# Designing a minibinder against ribosomal protein uL22

The target is large ribosomal subunit protein uL22 from the Terrabacteria group.

Target sequence: MEVKAIIKGVRISPIKLRLTADMIRGKSVSEAKNIVNNYNSKPARIIKKALDSVVANAVNNNKLDENKLYVKEVRIDMGQVLKRRVPGSRGSIDKNDHRTSHVVIVVDEK

Starting binder sequence: DELIKKIFEAVDEYADEIEEEVDEEVEEMGIEGYSEEVQKLIARMHVERLNLRLKDRFPNVQFLADEDGNLYPIILGQ

In silico complex, binder last:
Amino acid sequence: MEVKAIIKGVRISPIKLRLTADMIRGKSVSEAKNIVNNYNSKPARIIKKALDSVVANAVNNNKLDENKLYVKEVRIDMGQVLKRRVPGSRGSIDKNDHRTSHVVIVVDEK
Amino acid sequence: DELIKKIFEAVDEYADEIEEEVDEEVEEMGIEGYSEEVQKLIARMHVERLNLRLKDRFPNVQFLADEDGNLYPIILGQ
Repeated sequence: MEVKAIIKGVRISPIKLRLTADMIRGKSVSEAKNIVNNYNSKPARIIKKALDSVVANAVNNNKLDENKLYVKEVRIDMGQVLKRRVPGSRGSIDKNDHRTSHVVIVVDEK
Repeated sequence: DELIKKIFEAVDEYADEIEEEVDEEVEEMGIEGYSEEVQKLIARMHVERLNLRLKDRFPNVQFLADEDGNLYPIILGQ
């Protein structure tokens, strides 16, 4: 049985998120937790939050066995980049909240 | 894993620059919206630029991108 969680609107670069996501893809939940706990970075904390959310959902709401769970899919989708269509000037902004990502994580039983 | 941590730090250094370069290129293409196909294209562009920037710092590491744009750091040789 697959359980999915999606975290939308994450203000972290998709490049940084994808690198962390690739490290846990295909791993058991236990191994994935160890991986994200060993990296002290914002992308790792976001991936950890998504992993914890989907695991809690699988265990508590769907009564699955955490020991049988593995990370079946982790996918990072990009949000829209800010269009520079401001009349006049955009000045020197902003790196800004248009660079968003969505984290999709799926766990399944082995 | 100490090597992996250094790679992550280097990626953090270049990520914003690479994303800006790719965003400008995508804008020049006239693409509106980020369909699944566009996201795959952009992910491949990101990986290409990462490999170019990291080649001299990490000659034993290469990033591969699959069809879905997933990053796979490969350690070449031991």

Every structure here is a prediction, and every statement about binding is inferred from those predictions rather than measured.

## Round 1: Glu19Leu/Ala43Glu/Phe63Tyr

With Glu19Leu/Ala43Glu/Phe63Tyr, predicted binding is weaker, and the starting design remains the parent sequence. The variant cannot be placed reliably on the target.

In the parent, the binder's first-helix Glu19 hydrogen-bonds to target Ser13, lies against Pro14 and Ile15, and forms a salt bridge with Arg99. Leucine can make neither polar interaction. That is a plausible cause, but binder Ala43, near target Arg18, and binder Phe63, against target Leu19, also change.

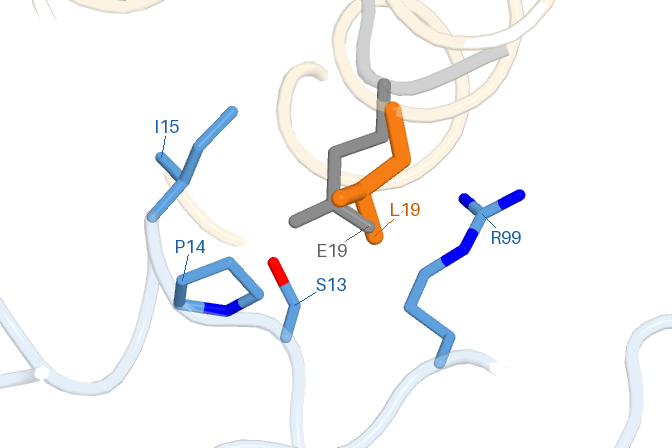
Glu19Leu, laid onto the parent's pose beside target Ser13, Pro14, Ile15 and Arg99, with the old side chain gray, the new one orange and target residues blue. Throughout, dashed lines are the polar contacts of just the one model drawn; some don't hold up in repeat predictions, and the text doesn't count them.

## Round 2: Tyr72Arg

Tyr72Arg is predicted to be advantageous and enters the parent sequence. In the binder's second strand, both side chains only graze target Asp22. Elsewhere, binder Phe8 gains contact with target Tyr39, while binder Glu19 stops resting against target Arg99. A positive charge may suit the acidic Asp22, but no salt bridge appears, so the contacts leave the gain largely unexplained.

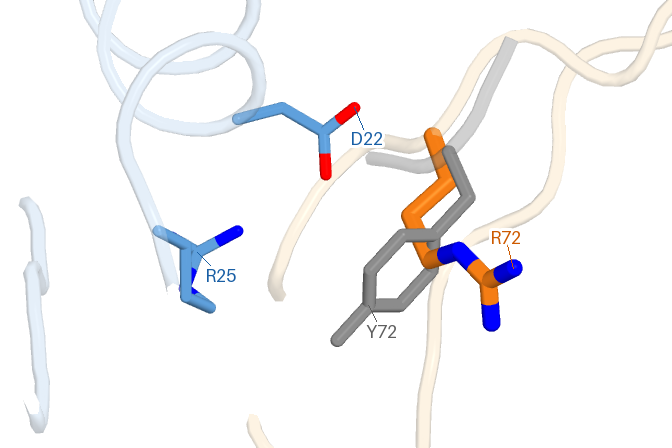
Tyr72Arg near target Asp22 and Arg25.

## Round 3: Asp23Glu

Asp23Glu leaves predicted binding about the same and is not kept. Either acid at this first-helix position forms a salt bridge with target Arg99, and binder Tyr34 gains contact with target Val81. The flexible arginine can presumably meet a carboxylate at either length.

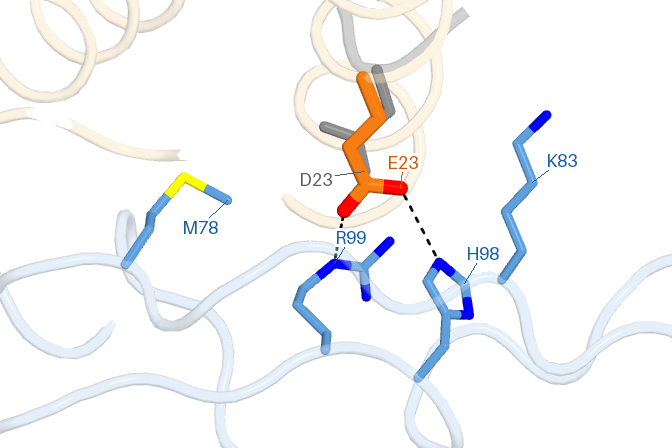
Asp23Glu with target Met78, Lys83, His98 and Arg99.

## Round 4: Gln39Glu/His46Ala/Arg72Ile/Pro73Phe

Predicted binding is much weaker with Gln39Glu/His46Ala/Arg72Ile/Pro73Phe, so the parent stands. No dependable model of the complex emerges.

In the parent's second helix, Gln39 touches target Met78 and hydrogen-bonds to its backbone, while His46 meets target Ile15. In the second strand, Arg72 skims target Asp22, and Pro73 touches target Leu19 and Asp22. Glutamate lacks glutamine's hydrogen-bond donor, and alanine lacks histidine's reach, but the blame cannot be divided among these replacements.

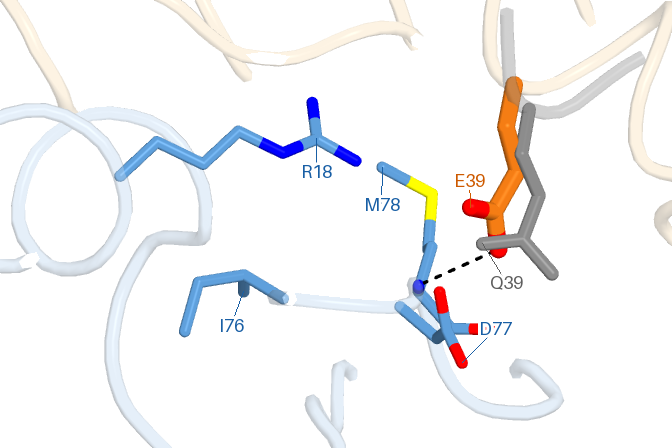
Gln39Glu with target Arg18, Ile76, Asp77 and Met78.

## Round 5: Gln39Ala

Gln39Ala alone is predicted to be severely damaging and is discarded. Again, the binder's position on the target becomes uncertain. Alanine's side chain cannot hydrogen-bond to the backbone of target Met78 and offers little surface to that residue. The glutamine therefore appears to anchor the second helix. Losing its amide could also account for round 4, although that variant carries other changes.

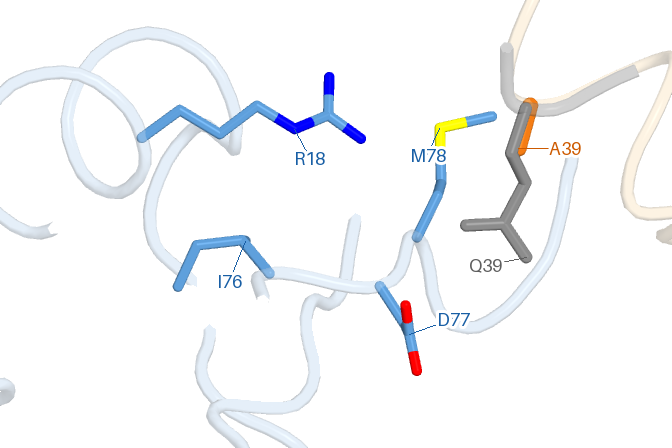
Gln39Ala with target Arg18, Ile76, Asp77 and Met78.

## Round 6: Pro73Val

Pro73Val makes predicted binding stronger, giving a new parent sequence. Where proline touches target Leu19 and Asp22, valine touches target Met23 and uses its own backbone to hydrogen-bond to Asp22. Proline has no backbone NH, so replacing it supplies a donor, which probably helps here. Valine also suits a strand. In the first helix, binder Ile4 gains contact with target Met23 and Tyr39, and binder Lys5 with that same tyrosine.

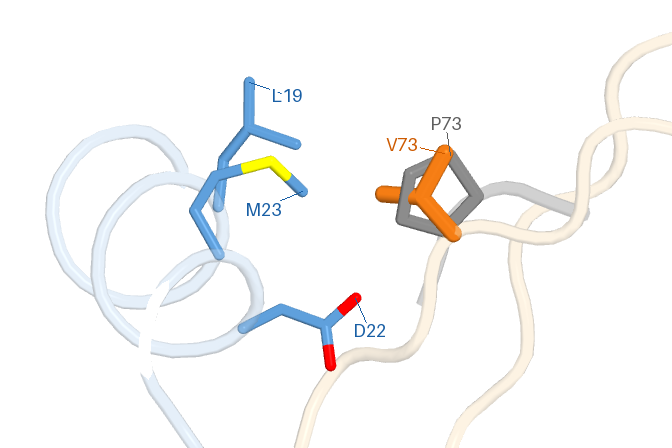
Pro73Val beside target Leu19, Asp22 and Met23.

## Round 7: Ala15Ile

Ala15Ile is predicted to be highly damaging, and the parent keeps alanine. Both residues face target Ile15 and Lys16 from the first helix. With isoleucine, however, binder Ile18 loses target Ile15, and binder Glu19 no longer nestles against target Ser13 and Pro14. A new contact between binder Phe63 and target Leu19 does not compensate. The branched side chain probably takes too much room and pushes its neighbours off the target.

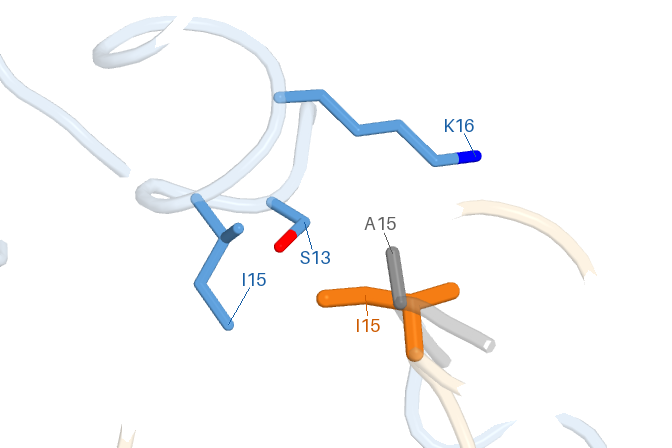
Ala15Ile facing target Ser13, Ile15 and Lys16.

## Round 8: Asp23Glu

In the current parent sequence, Asp23Glu is predicted to be tolerated, with no clear gain, and is not adopted. This time glutamate gives up aspartate's salt bridge and only brushes target His98 and Arg99. Binder Glu19 pairs with Arg99 instead, which suggests that nearby acids can stand in for one another.

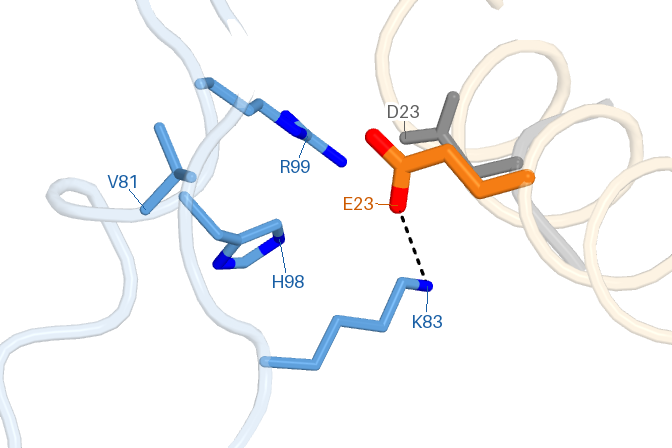
Asp23Glu with target Val81, Lys83, His98 and Arg99.

## Round 9: Tyr34Phe/Ile42Val/Asn70Tyr

Tyr34Phe/Ile42Val/Asn70Tyr gives weaker predicted binding and is set aside. In a binder loop, Tyr34 lies along target Gly79, Gln80 and Val81, whereas phenylalanine meets Met78 instead. Binder Val42 keeps isoleucine's contact with target Met78, though with a smaller side chain. Binder Tyr70 retains asparagine's contact with target Arg25, reaches Arg75 and hydrogen-bonds to Glu73.

Added contacts thus do not guarantee a better design. Losses around the target's Met78 to Val81 stretch may outweigh them, but no replacement is tested alone.

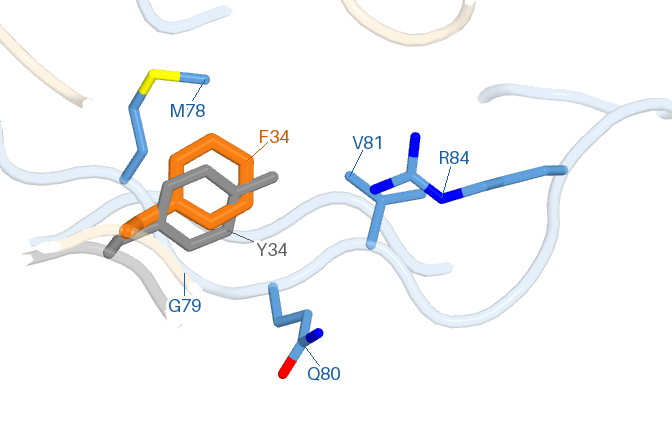
Tyr34Phe beside target Met78, Gly79, Gln80 and Val81.

## Round 10: Glu27Ala

Predicted binding is essentially unchanged by Glu27Ala, and the parent stays as it is. Neither side chain at this first-helix position has a lasting contact with the target, and both favor helices, which fits the neutral result.

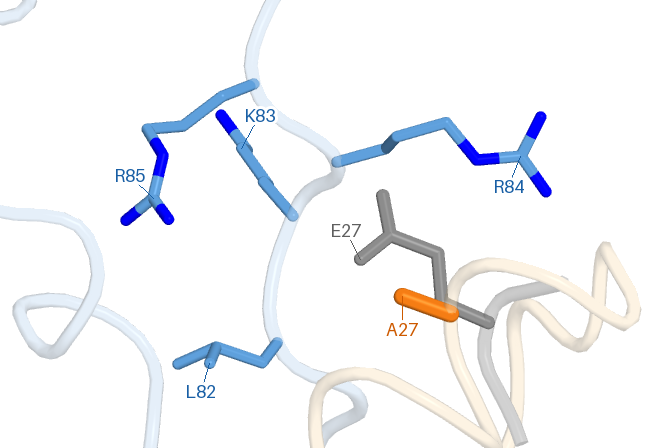
Glu27Ala near target Leu82, Lys83, Arg84 and Arg85.

## Round 11: Ile4Met/Asp16Glu/Glu20Asp/Asp23Glu

Predicted binding is stronger with Ile4Met/Asp16Glu/Glu20Asp/Asp23Glu, and all these first-helix replacements are carried forward.

Binder Asp20 forms a salt bridge with target Arg99, where glutamate has no stable partner. Binder Glu23 preserves aspartate's bridge to that arginine and adds contact with target Val81. Binder Glu16 stays loosely near target Lys16 and now also approaches Arg99. Binder Met4 keeps target Met23 but loses Tyr39, and binder Val73 loses Met23.

Gathering acids around Arg99 is a reasonable explanation. Asp23Glu alone is neutral in earlier parents, so any benefit probably needs the other changes.

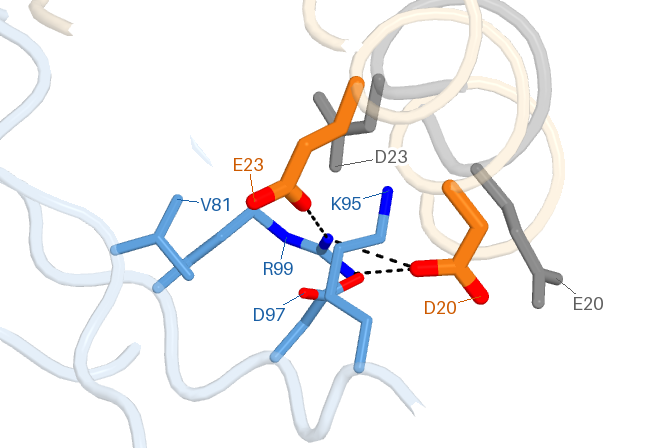
Asp23Glu and Glu20Asp with target Val81, Lys95, Asp97 and Arg99.

## Round 12: Glu16Trp/Glu23Asp/Tyr34Leu/Ala43Trp

The combination Glu16Trp/Glu23Asp/Tyr34Leu/Ala43Trp is predicted to be very damaging and is dropped. Binder Trp16 touches target His98 in place of glutamate's loose approach to Lys16 and Arg99. Binder Asp23 keeps the Arg99 bridge but loses target Val81, and binder Leu34 trades target Met78 and Val81 for Gly79. Binder Trp43 spreads across target Ile15, Arg18 and Met78, where alanine only nears Arg18.

Binder Gly69 gains a backbone hydrogen bond to target Arg18. However, binder Phe8 loses target Thr20, and binder Glu19 loses both target Pro14 and its hydrogen bond to the Ile15 backbone. The bulky tryptophans may displace the first helix, though their effects are not isolated.

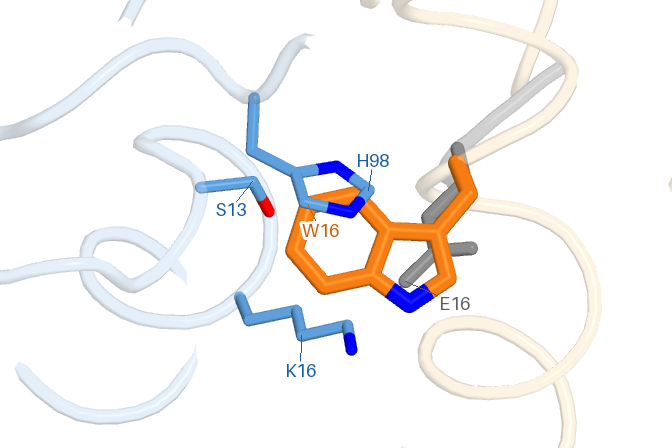
Glu16Trp with target Ser13, Lys16 and His98.

## Round 13: Tyr14Val/Glu27Ala/Ile42Val/His46Glu

Under Tyr14Val/Glu27Ala/Ile42Val/His46Glu, predicted binding is weaker, and the parent is retained. Binder position 14 has no persistent target contact either way. Binder Glu46 keeps histidine's contact with target Ile15 and adds a salt bridge to Arg18, but binder Val42 no longer reaches target Met78. Glu27Ala, neutral in round 10, now removes a salt bridge that this parent makes with target Lys83. These losses may outweigh the new bridge, and they show how a position's role can change with its background.

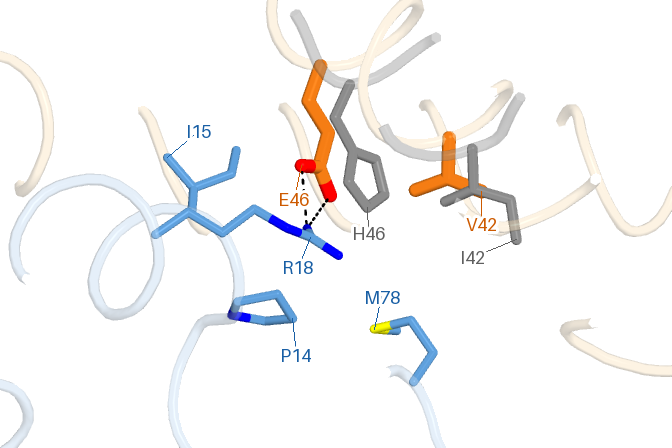
His46Glu and Ile42Val with target Pro14, Ile15, Arg18 and Met78.

## Round 14: Ala43Leu

Ala43Leu is predicted to be tolerated, with binding about level, so the parent does not change. From the second helix, leucine rests against target Arg18, which alanine scarcely reaches. Arginine's hydrocarbon stem can partner a nonpolar side chain, but this contact brings no evident benefit by itself.

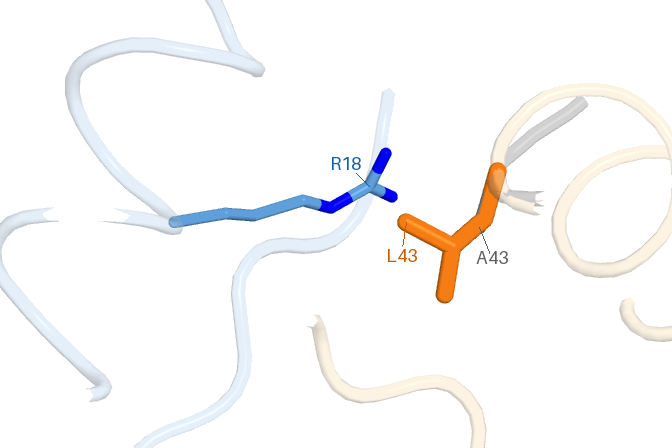
Ala43Leu beside target Arg18.

## Round 15: Val26Leu

Val26Leu weakens predicted binding and is not retained. Neither residue at this first-helix position keeps in contact with the target, yet binder Ala15 loses target Ile15. Altered packing within the binder may shift the helix, but the contacts do not establish a cause.

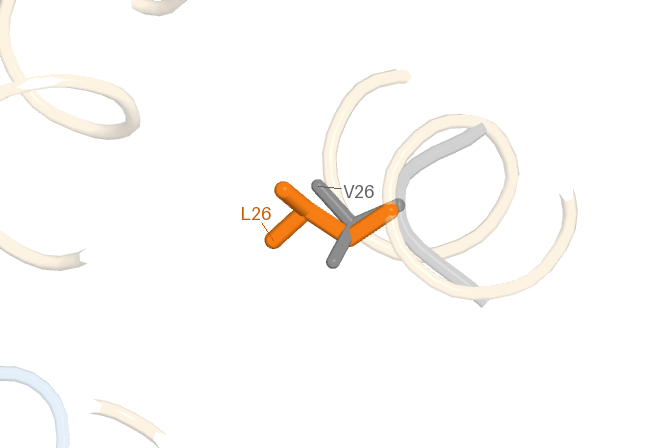
Val26Leu, with no target residue close enough to be drawn.

## Round 16: Lys6Arg/Phe8Val/Ala43Leu

Lys6Arg/Phe8Val/Ala43Leu is predicted to be advantageous and becomes the parent sequence. Binder position 6 has no sustained target contact with either residue. Binder Val8 keeps phenylalanine's contacts with target Leu19 and Tyr39 but gives up Thr20 and Met23. Binder Leu43 again meets target Arg18, while binder Asp12 loses a salt bridge to target Lys16.

The contacts offer no clear explanation. Since Ala43Leu alone is neutral, the gain probably involves the other replacements, perhaps through an easier fit of the smaller valine.

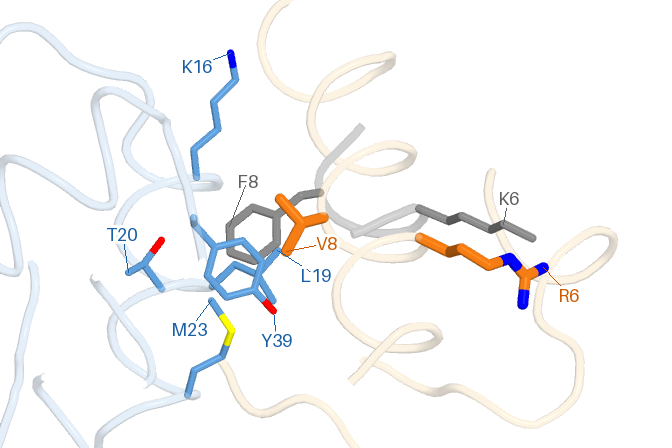
Phe8Val and Lys6Arg, shown with target Lys16, Leu19, Thr20, Met23 and Tyr39.

## The resulting design

The best design overall comes from round 16 and carries Ile4Met/Lys6Arg/Phe8Val/Asp16Glu/Glu20Asp/Asp23Glu/Ala43Leu/Tyr72Arg/Pro73Val. Its predicted binding is much stronger than that of the starting design, and its interface is modelled with confidence.

Final binder sequence: DELMKRIVEAVDEYAEEIEDEVEEEVEEMGIEGYSEEVQKLILRMHVERLNLRLKDRFPNVQFLADEDGNLRVIILGQ

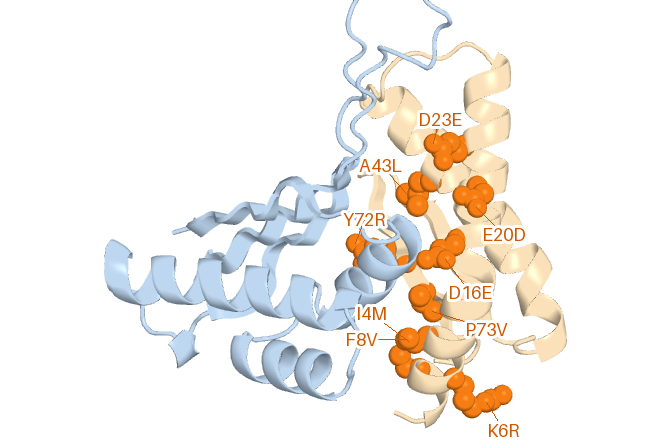
The whole final complex, with the target pale blue, the binder pale orange and side chains that differ from the start as orange spheres.

## What the predictions favor

The predictions favor nonpolar cover for target Ile15, Leu19, Met23 and Tyr39, supplied by binder Met4, Val8, Val11, Ala15, Ile18, Leu50 and Leu71. Position 15 does best small, and position 8 need not be aromatic.

The clearest polar anchor is binder Gln39, bonded to the backbone of target Met78. Binder Tyr34 and Ile42 also touch that methionine, and variants changing them fare worse, though always alongside other replacements. The same caveat applies to binder Glu19, which hydrogen-bonds to target Ser13 and the Ile15 backbone.

Acids on the first helix suit the target's basic residues: in the final model, binder Glu16 pairs with target Lys16 and binder Glu23 with target Arg99. In the second strand, the predictions favor valine over proline at position 73, with its backbone bonded to target Asp22. They also favor arginine over tyrosine at position 72, despite the like charge of target Arg25 nearby.

The changes to avoid are removing Gln39's amide, enlarging Ala15 to isoleucine, replacing Val26 with leucine and, less certainly, introducing tryptophans at positions 16 and 43. Across these predictions, preserving the existing anchors appears to matter more than adding contacts.